Client: The target is a type II toxin-antitoxin system RelE/ParE family toxin from Paludibaculum.

Target sequence: MDFHFADRALERLYTHNEGASKYPAEVVRLFLRRVRHIESAQDIRDLRTPRSLHFEKLSGKLAGLCSLRLNDQCRLIFSEEETKAGKGIAIREISKHYGD

Starting nanobody sequence: QVQLVESGGGLVQPGGSLRLSCVASGFTVRFYNMNWFRQAPGKEREFVAGVNWNNGATYYADSVKGRFTVSRDDAKNTVYLQMNSLKPEDTGVYYCKRELLLSGDDLWGQGTQVTVSS

In silico complex, binder last:
Amino acid sequence: MDFHFADRALERLYTHNEGASKYPAEVVRLFLRRVRHIESAQDIRDLRTPRSLHFEKLSGKLAGLCSLRLNDQCRLIFSEEETKAGKGIAIREISKHYGD
Amino acid sequence: QVQLVESGGGLVQPGGSLRLSCVASGFTVRFYNMNWFRQAPGKEREFVAGVNWNNGATYYADSVKGRFTVSRDDAKNTVYLQMNSLKPEDTGVYYCKRELLLSGDDLWGQGTQVTVSS
């Protein structure tokens, strides 16, 4: 599935493990795995269907955003985008709620 | 590197105008809520204006409504603050901020000085 990072720091975390010390090691591993799931997905349905991913469309002030679970405290935040090749994903942020 | 750089500040007389620019590097402004804050000497930073990423809605502090206009140029990856009818009370350092909705890990620029004085 087509995707890109709206933030170059997340791109470098995925491609070069750059900035990994900013996060708990578990969060980095799960981030890498979730991005690989997005990369290998044929379309958004491959992200919605697995219950373990906990795909959610967000609402209210968060309208337009979607999330996938990383762990009990953190989520990967993204949006669907229209591209020339069809629908893609813009990866936006890792949620801040990853412990105390 | 992910950063914000403000420019366009300066010294201006009351009733004058300035246009501030905030150029983003390392991320795409279109995907984030972008805000302007200001800080007068000895005071806390206060919200001035913002633009919502999703619907483009703009928001203003009551003290600047009708005088200031925030805008976003996606092609230039830049946010602007047009400031008209400037008052001495508008004096301060103006900061651009990228808001993260769920993490609160906001990104700030270094600021640009605006001085309104006769």
């Amino acid at each position: 599935m087509d995707f890109h990072f709206a933030d170059r720091a997340l791109e470098r975390l995925y491609t070069h493990n750059e900035g990994a010390s900013k996060y708990p090691a578990e969060v980095v591993r799960l981030f890498l795995r979730r991005v690989r799931h997005i990369e290998s997905a044929q379309d958004i349905r491959d992200l919605r269907t697995p219950r373990s991913l906990h795909f959610e469309k967000l609402s209210g002030k968060l309208a337009g955003l979607c999330s996938l679970r990383l762990n009990d405290q953190c989520r990967l935040i993204f949006s669907e985008e229209e591209t020339k090749a069809g629908k893609g994903i813009a990866i936006r942020e890792i949620s801040k709620h990853y412990g105390d | 590197q992910v950063q914000l750089v403000e420019s366009g500040g300066g010294l201006v007389q009351p009733g004058g105008s300035l246009r501030l620019s905030c150029v983003a590097s390392g991320f795409t402004v279109r995907f984030y809520n972008m805000n302007w804050f200001r800080q007068a000497p000895g005071k806390e930073r206060e919200f001035v204006a913002g633009v919502n990423w999703n619907n483009g809605a703009t928001y203003y502090a009551d003290s600047v409504k009708g005088r200031f206009t925030v805008s976003r140029d996606d092609a230039k990856n830049t946010v602007y603050l047009q400031m008209n009818s400037l008052k001495p009370e508008d004096t301060g350092v103006y900061y651009c901020k990228r808001e993260l909705l769920l993490s609160g890990d906001d990104l700030w620029g270094q600021g640009t000085q605006v001085t309104v004085s006769s």

Consultant: All the structures and binding outcomes here are computed predictions, not measurements.

Client: Numbering sequentially along each chain, the first design is Gly26Asp in CDR1, where glycine makes a backbone-to-backbone hydrogen bond with the target's Arg8. What happens?

Consultant: The swap is predicted to improve binding and becomes the baseline. Aspartate keeps that bond, rests against Arg8 and forms salt bridges with the target's Arg8 and Arg12. Its negative charge probably suits this positive stretch of helix.

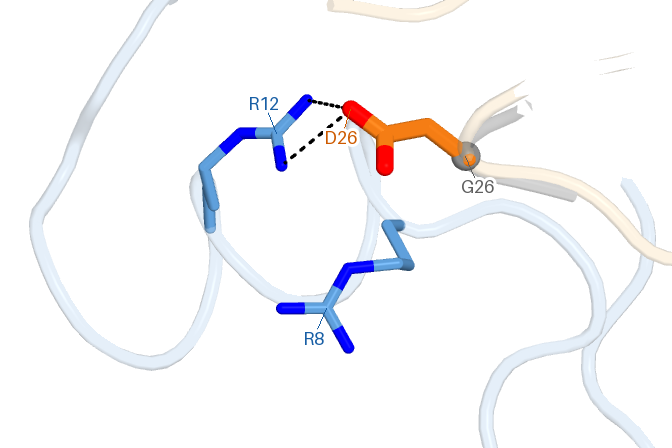
Gly26Asp beside the target's Arg8 and Arg12, with the old residue gray, the new one orange and target residues blue. The close-ups each come from a single predicted structure, whose polar contacts are dashed; the discussion ignores those that don't recur across predictions.

Client: In CDR3, Arg98 forms a salt bridge with the target's Asp7. What about Arg98Gly?

Consultant: Predicted affinity is far lower, and no reliable binding arrangement emerges. Glycine has no side chain to pair with Asp7, which suggests the bridge helps anchor the nanobody.

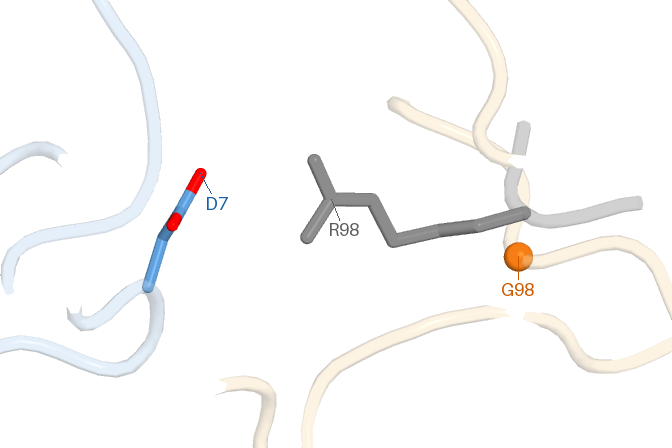
Arg98Gly, shown with the target's Asp7.

Client: Leu102, also in CDR3, touches the target's Leu62, Ile77, Ser95 and Tyr98, with a backbone hydrogen bond to Ser95. How does Leu102Phe fare?

Consultant: The modelled interaction gets stronger, so Phe102 joins Asp26 in the baseline. The ring lies against the target's Leu58, Leu62, Leu65, Ile77, Glu93 and Ser95, while its backbone bonds to Glu93 and the Lys96 backbone. The binder's Ser103 also meets Lys96. Fuller coverage of this largely hydrophobic patch and the new backbone bonds may both contribute.

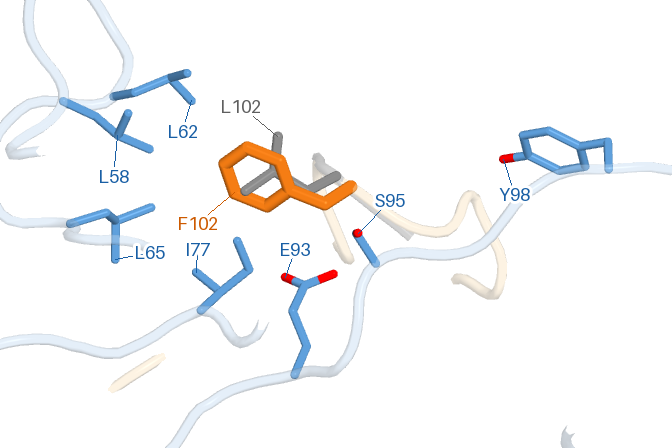
Leu102Phe among the target's Leu58, Leu62, Leu65, Ile77, Glu93, Ser95 and Tyr98.

Client: And Phe102Arg, replacing that ring on the leucine-rich patch?

Consultant: That is predicted to be severely damaging, and the complex has no trustworthy pose. A long, positively charged side chain is probably hard to accommodate among hydrophobic residues, with the target's Lys96 nearby.

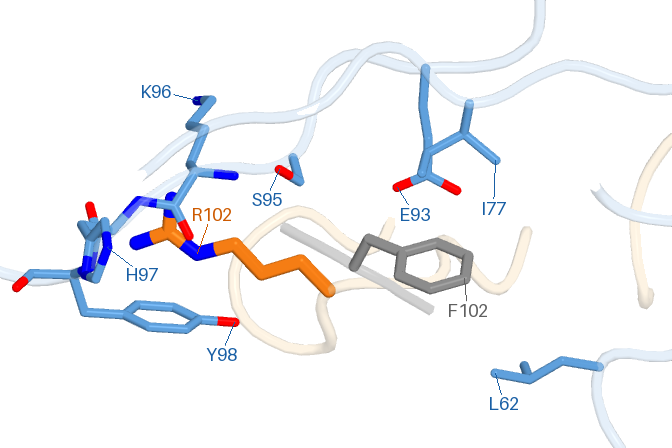
Phe102Arg laid onto the earlier design's pose, near the target's Leu62, Ile77, Glu93 and Lys96.

Client: What does Arg98Asn do, putting an amide in place of the partner of the target's Asp7?

Consultant: It is predicted to impair binding greatly. Asn98 makes no lasting contact with the target, and the binder's Leu101 and Ser103 lose their contacts with the target's Glu93 and Lys96, respectively. Asparagine is polar, but presumably lacks the reach and charge to engage Asp7.

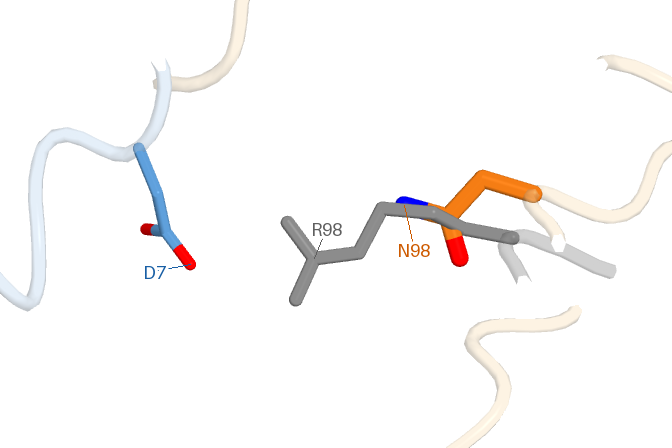
Arg98Asn, shown with the target's Asp7.

Client: Asp26 pairs with the target's Arg8 and Arg12. What if it is lengthened, as Asp26Glu?

Consultant: Predicted affinity is about the same, and the baseline keeps aspartate. Glutamate retains the backbone bond and packing with Arg8, but forms a salt bridge only with Arg12. Negative charge seems to matter more here than exact length.

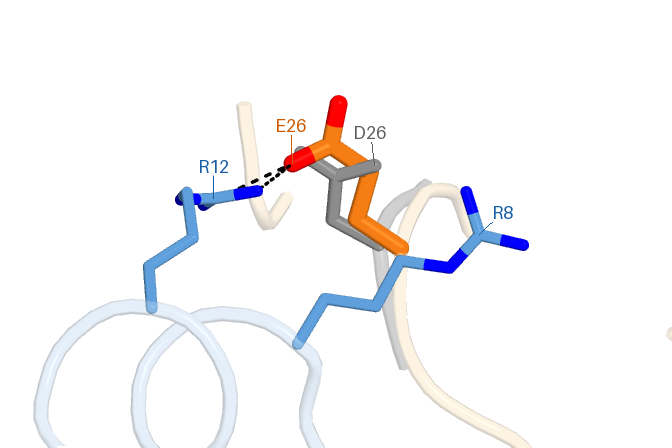
Asp26Glu beside the target's Arg8 and Arg12.

Client: Leu100 in CDR3 leans on the target's Glu93. How about Leu100Ser?

Consultant: The swap is predicted to be tolerated, with no real gain, so leucine stays. Serine hydrogen-bonds to Glu93, while the binder's Leu101 and Phe102 lose their backbone bonds to the target. The new polar contact may roughly offset those losses.

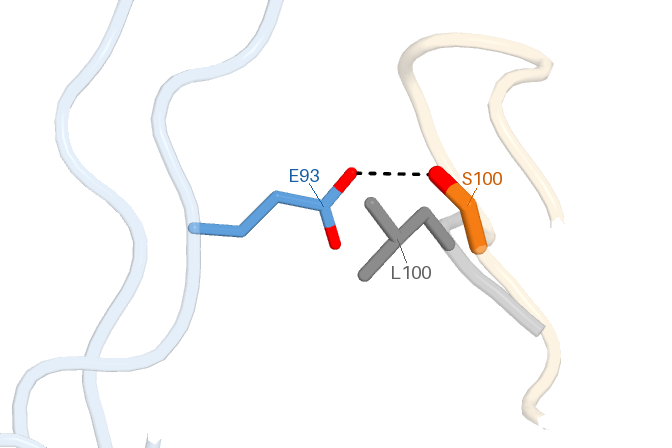
Leu100Ser next to the target's Glu93.

Client: Ser103 sits against the target's Lys96. What comes of Ser103Phe?

Consultant: The modelled interaction gets much weaker. The new ring only grazes the target's Tyr98. Next door, the binder's Phe102 loses its packing against Leu65 and Glu93 and its backbone bond to Lys96. The added bulk probably unsettles how CDR3 sits.

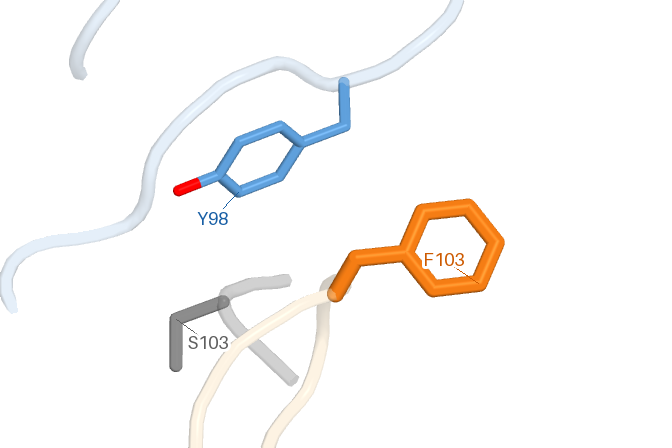
Ser103Phe near the target's Tyr98, with the old binder laid onto the new pose.

Client: Further along CDR3, Asp105 makes a salt bridge with the target's Lys96. What is the prediction for Asp105Tyr?

Consultant: Affinity is predicted to fall sharply. Tyrosine rests on Lys96 without pairing with its charge, and the binder's Phe102 loses its contact with Leu65 and its backbone bond to Lys96. The large ring may shift the loop, so the lost bridge need not be the main cause.

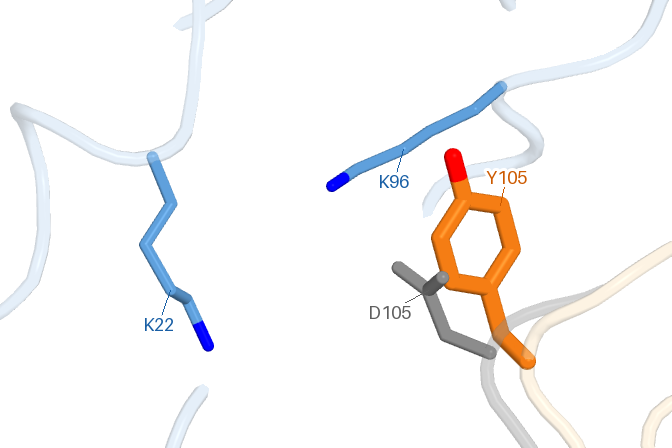
Asp105Tyr, shown with the target's Lys22 and Lys96.

Client: In CDR1, Phe31 covers the target's His4, Ala6, Ala90 and Arg92, and its backbone bonds to Arg92. What does Phe31Asp do?

Consultant: It is predicted to be highly damaging. Aspartate keeps the backbone bond and adds a salt bridge to Arg92, but packs only against Ala6. The charge pair apparently cannot replace a broad ring lying across the target's strands.

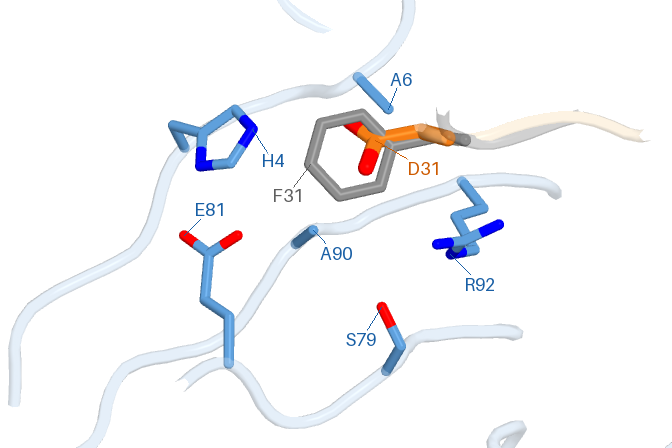
Phe31Asp near the target's His4, Ala6, Ser79, Glu81, Ala90 and Arg92.

Client: Its neighbor Tyr32 touches the target's Ala6 and hydrogen-bonds to the Arg92 backbone. And Tyr32Arg?

Consultant: Predicted binding is far weaker, with no dependable placement on the target. That leaves no contacts to interpret, but a flexible, charged side chain may be a poor substitute for a rigid ring that positions a hydroxyl.

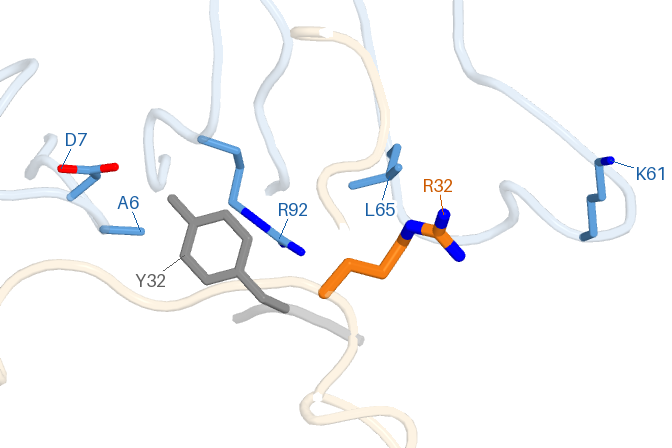
Tyr32Arg laid onto the earlier design's pose, near the target's Ala6, Asp7, Lys61, Leu65 and Arg92.

Client: Trp53 in CDR2 lies against the target's Gly64, Leu65 and Arg92. What happens with Trp53Asn?

Consultant: Predicted affinity is lower. Asparagine merely brushes Arg92, and the binder's Leu101 loses touch with the target's Leu62. The small amide probably cannot span the surface that tryptophan covers.

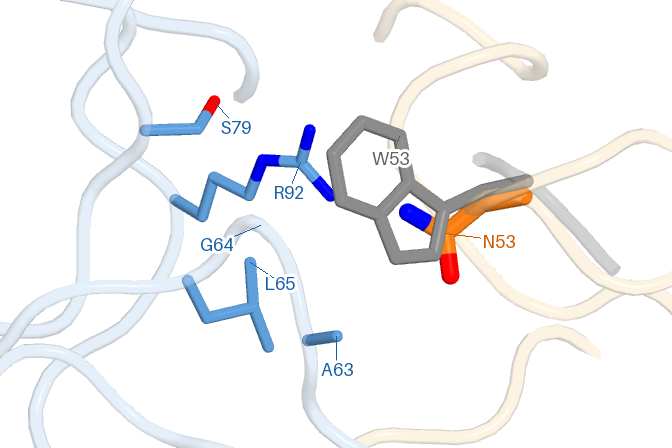
Trp53Asn beside the target's Ala63, Gly64, Leu65, Ser79 and Arg92.

Client: What about Tyr32Met, at the residue that meets the target's Ala6 and the Arg92 backbone?

Consultant: The modelled interaction weakens greatly. Methionine still touches Ala6 but makes no hydrogen bond to Arg92, and the binder's Phe31 stops packing against that arginine. Hydrophobic contact alone seems insufficient, though the roles of tyrosine's ring and hydroxyl cannot be separated here.

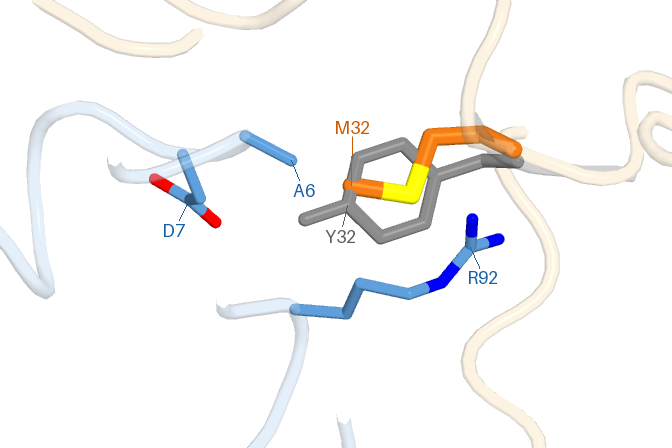
Tyr32Met near the target's Ala6, Asp7 and Arg92.

Client: How does Arg98Tyr fare, with an aromatic residue replacing the arginine paired with the target's Asp7?

Consultant: It is predicted to impair binding severely, and no convincing pose is found. Tyrosine offers size and a hydrogen bond donor but no positive charge. Together with glycine and asparagine, it points to the charge pair as the likely requirement.

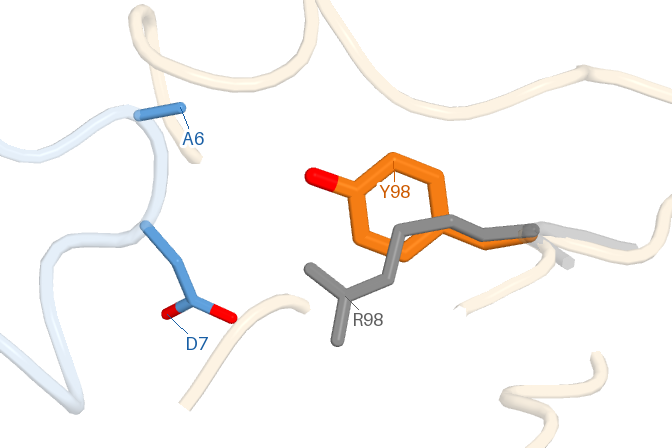
Arg98Tyr laid onto the earlier design's pose, near the target's Ala6 and Asp7.

Client: Phe102 covers the target's leucine-rich patch and makes backbone bonds to Glu93 and Lys96. What about Phe102Gln?

Consultant: Predicted affinity is essentially unchanged, and the baseline keeps phenylalanine. Glutamine gives up the hydrophobic patch but retains the Glu93 bond, rests on Lys96 and hydrogen-bonds to its backbone. The binder's Leu101 now reaches the target's Ile77, perhaps compensating, while Ser103 and Asp105 lose their Lys96 contacts. So a ring appears optional at 102, and the Asp105 salt bridge dispensable in this arrangement.

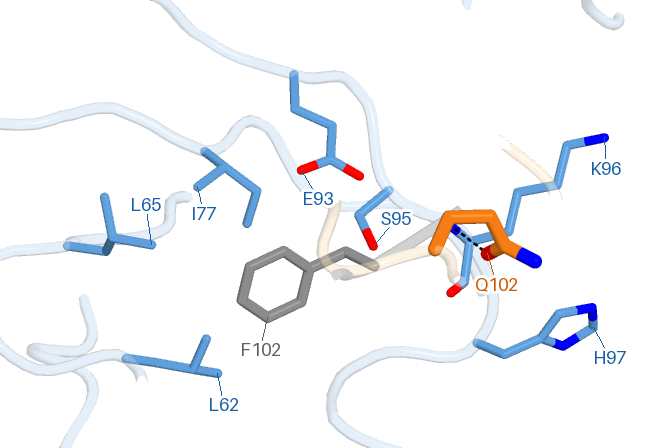
Phe102Gln among the target's Leu62, Leu65, Ile77, Glu93, Ser95, Lys96 and His97.

Client: Phe27 in CDR1 rests against the target's Asp7. What does Phe27Asp give?

Consultant: Much lower predicted affinity. Asp27 forms a salt bridge with the target's Arg8, but the binder's Asp26 loses its backbone bond to Arg8 and its bridge to Arg12, and Thr28 loses its backbone bond to Ala6. The phenylalanine probably holds CDR1 in the shape that those bonds need.

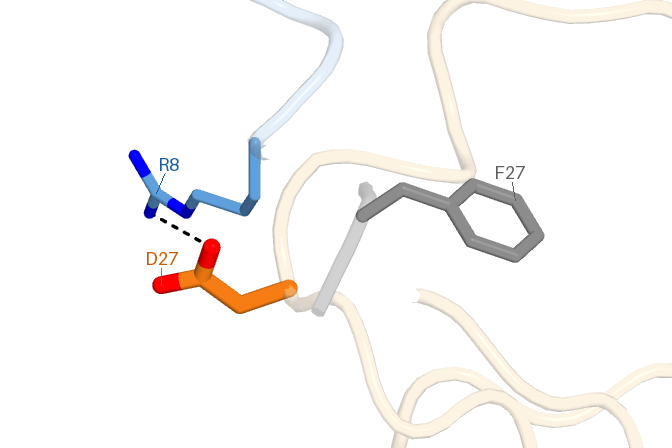
Phe27Asp near the target's Arg8, with the old binder laid onto the new pose.

Client: And Phe31Trp, enlarging the ring that lies over the target's His4, Ala6, Ala90 and Arg92?

Consultant: The swap is predicted to be advantageous and enters the baseline. Tryptophan keeps His4, Ala6, Ala90 and the backbone bond to Arg92, and trades packing on Arg92 for the target's Ser79 and Glu81. The wider ring likely covers these strands more fully.

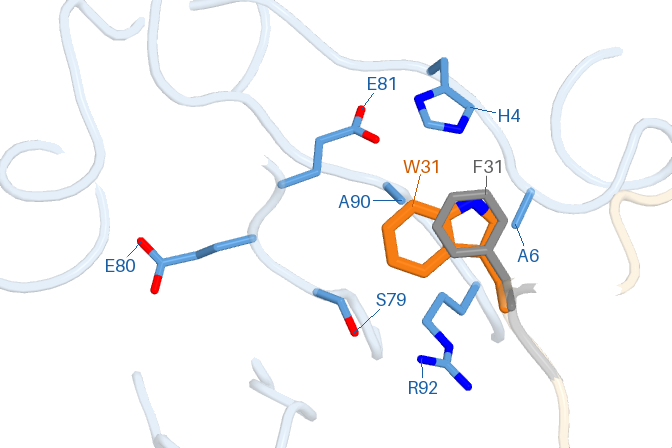
Phe31Trp near the target's His4, Ala6, Ser79, Glu80, Glu81, Ala90 and Arg92.

Client: Trp53 contacts the target's Gly64, Leu65 and Arg92. How does Trp53Glu do?

Consultant: The modelled interaction gets far weaker. Glutamate lies against Arg92 and forms a salt bridge with it, but loses Gly64 and Leu65. As with asparagine, the likely problem is the loss of a broad, flat contact, which the charge does not repay.

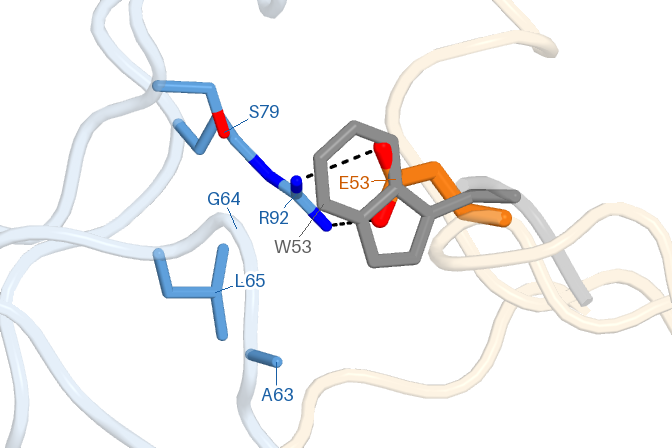
Trp53Glu beside the target's Ala63, Gly64, Leu65, Ser79 and Arg92.

Client: Which design is best overall?

Consultant: Gly26Asp/Phe31Trp/Leu102Phe. Its predicted affinity is far higher than that of the starting nanobody, and its interface is modelled with confidence.

Final sequence: QVQLVESGGGLVQPGGSLRLSCVASDFTVRWYNMNWFRQAPGKEREFVAGVNWNNGATYYADSVKGRFTVSRDDAKNTVYLQMNSLKPEDTGVYYCKRELLFSGDDLWGQGTQVTVSS

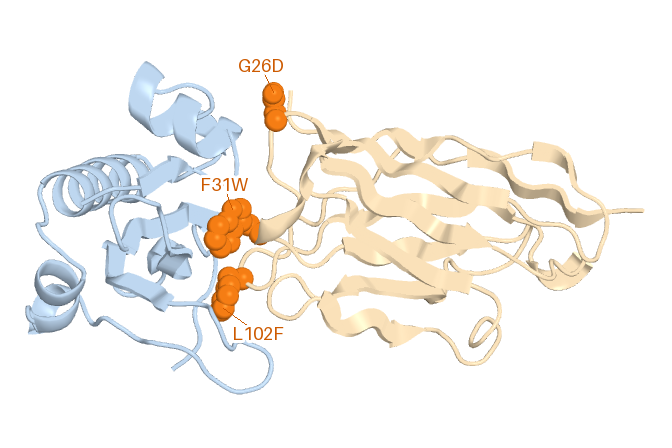
The whole final complex, with the target pale blue, the binder pale orange and the side chains that differ from the start as orange spheres.

Client: What does this target want from a binder?

Consultant: In CDR1, the predictions favor either acidic residue at 26, facing the target's Arg8 and Arg12, and a large aromatic at 31, with tryptophan ahead of phenylalanine. They favor keeping Phe27, which seems to support the loop's backbone bonds, and Tyr32, which bonds to the target's Arg92 backbone. In CDR2, they favor Trp53 over the target's Gly64 and Leu65.

In CDR3, they favor Arg98 opposite the target's Asp7, since every replacement tried is predicted to be very damaging. Position 102 suits phenylalanine on the hydrophobic patch, or glutamine bonding beside it, and 100 accepts leucine or serine.

They argue against arginine at 32 or 102, methionine at 32, and bulky rings in place of Ser103 or Asp105. They also warn against trading an aromatic contact for a salt bridge: acids at 27, 31 and 53 each find a target arginine, yet each leaves predicted binding much weaker.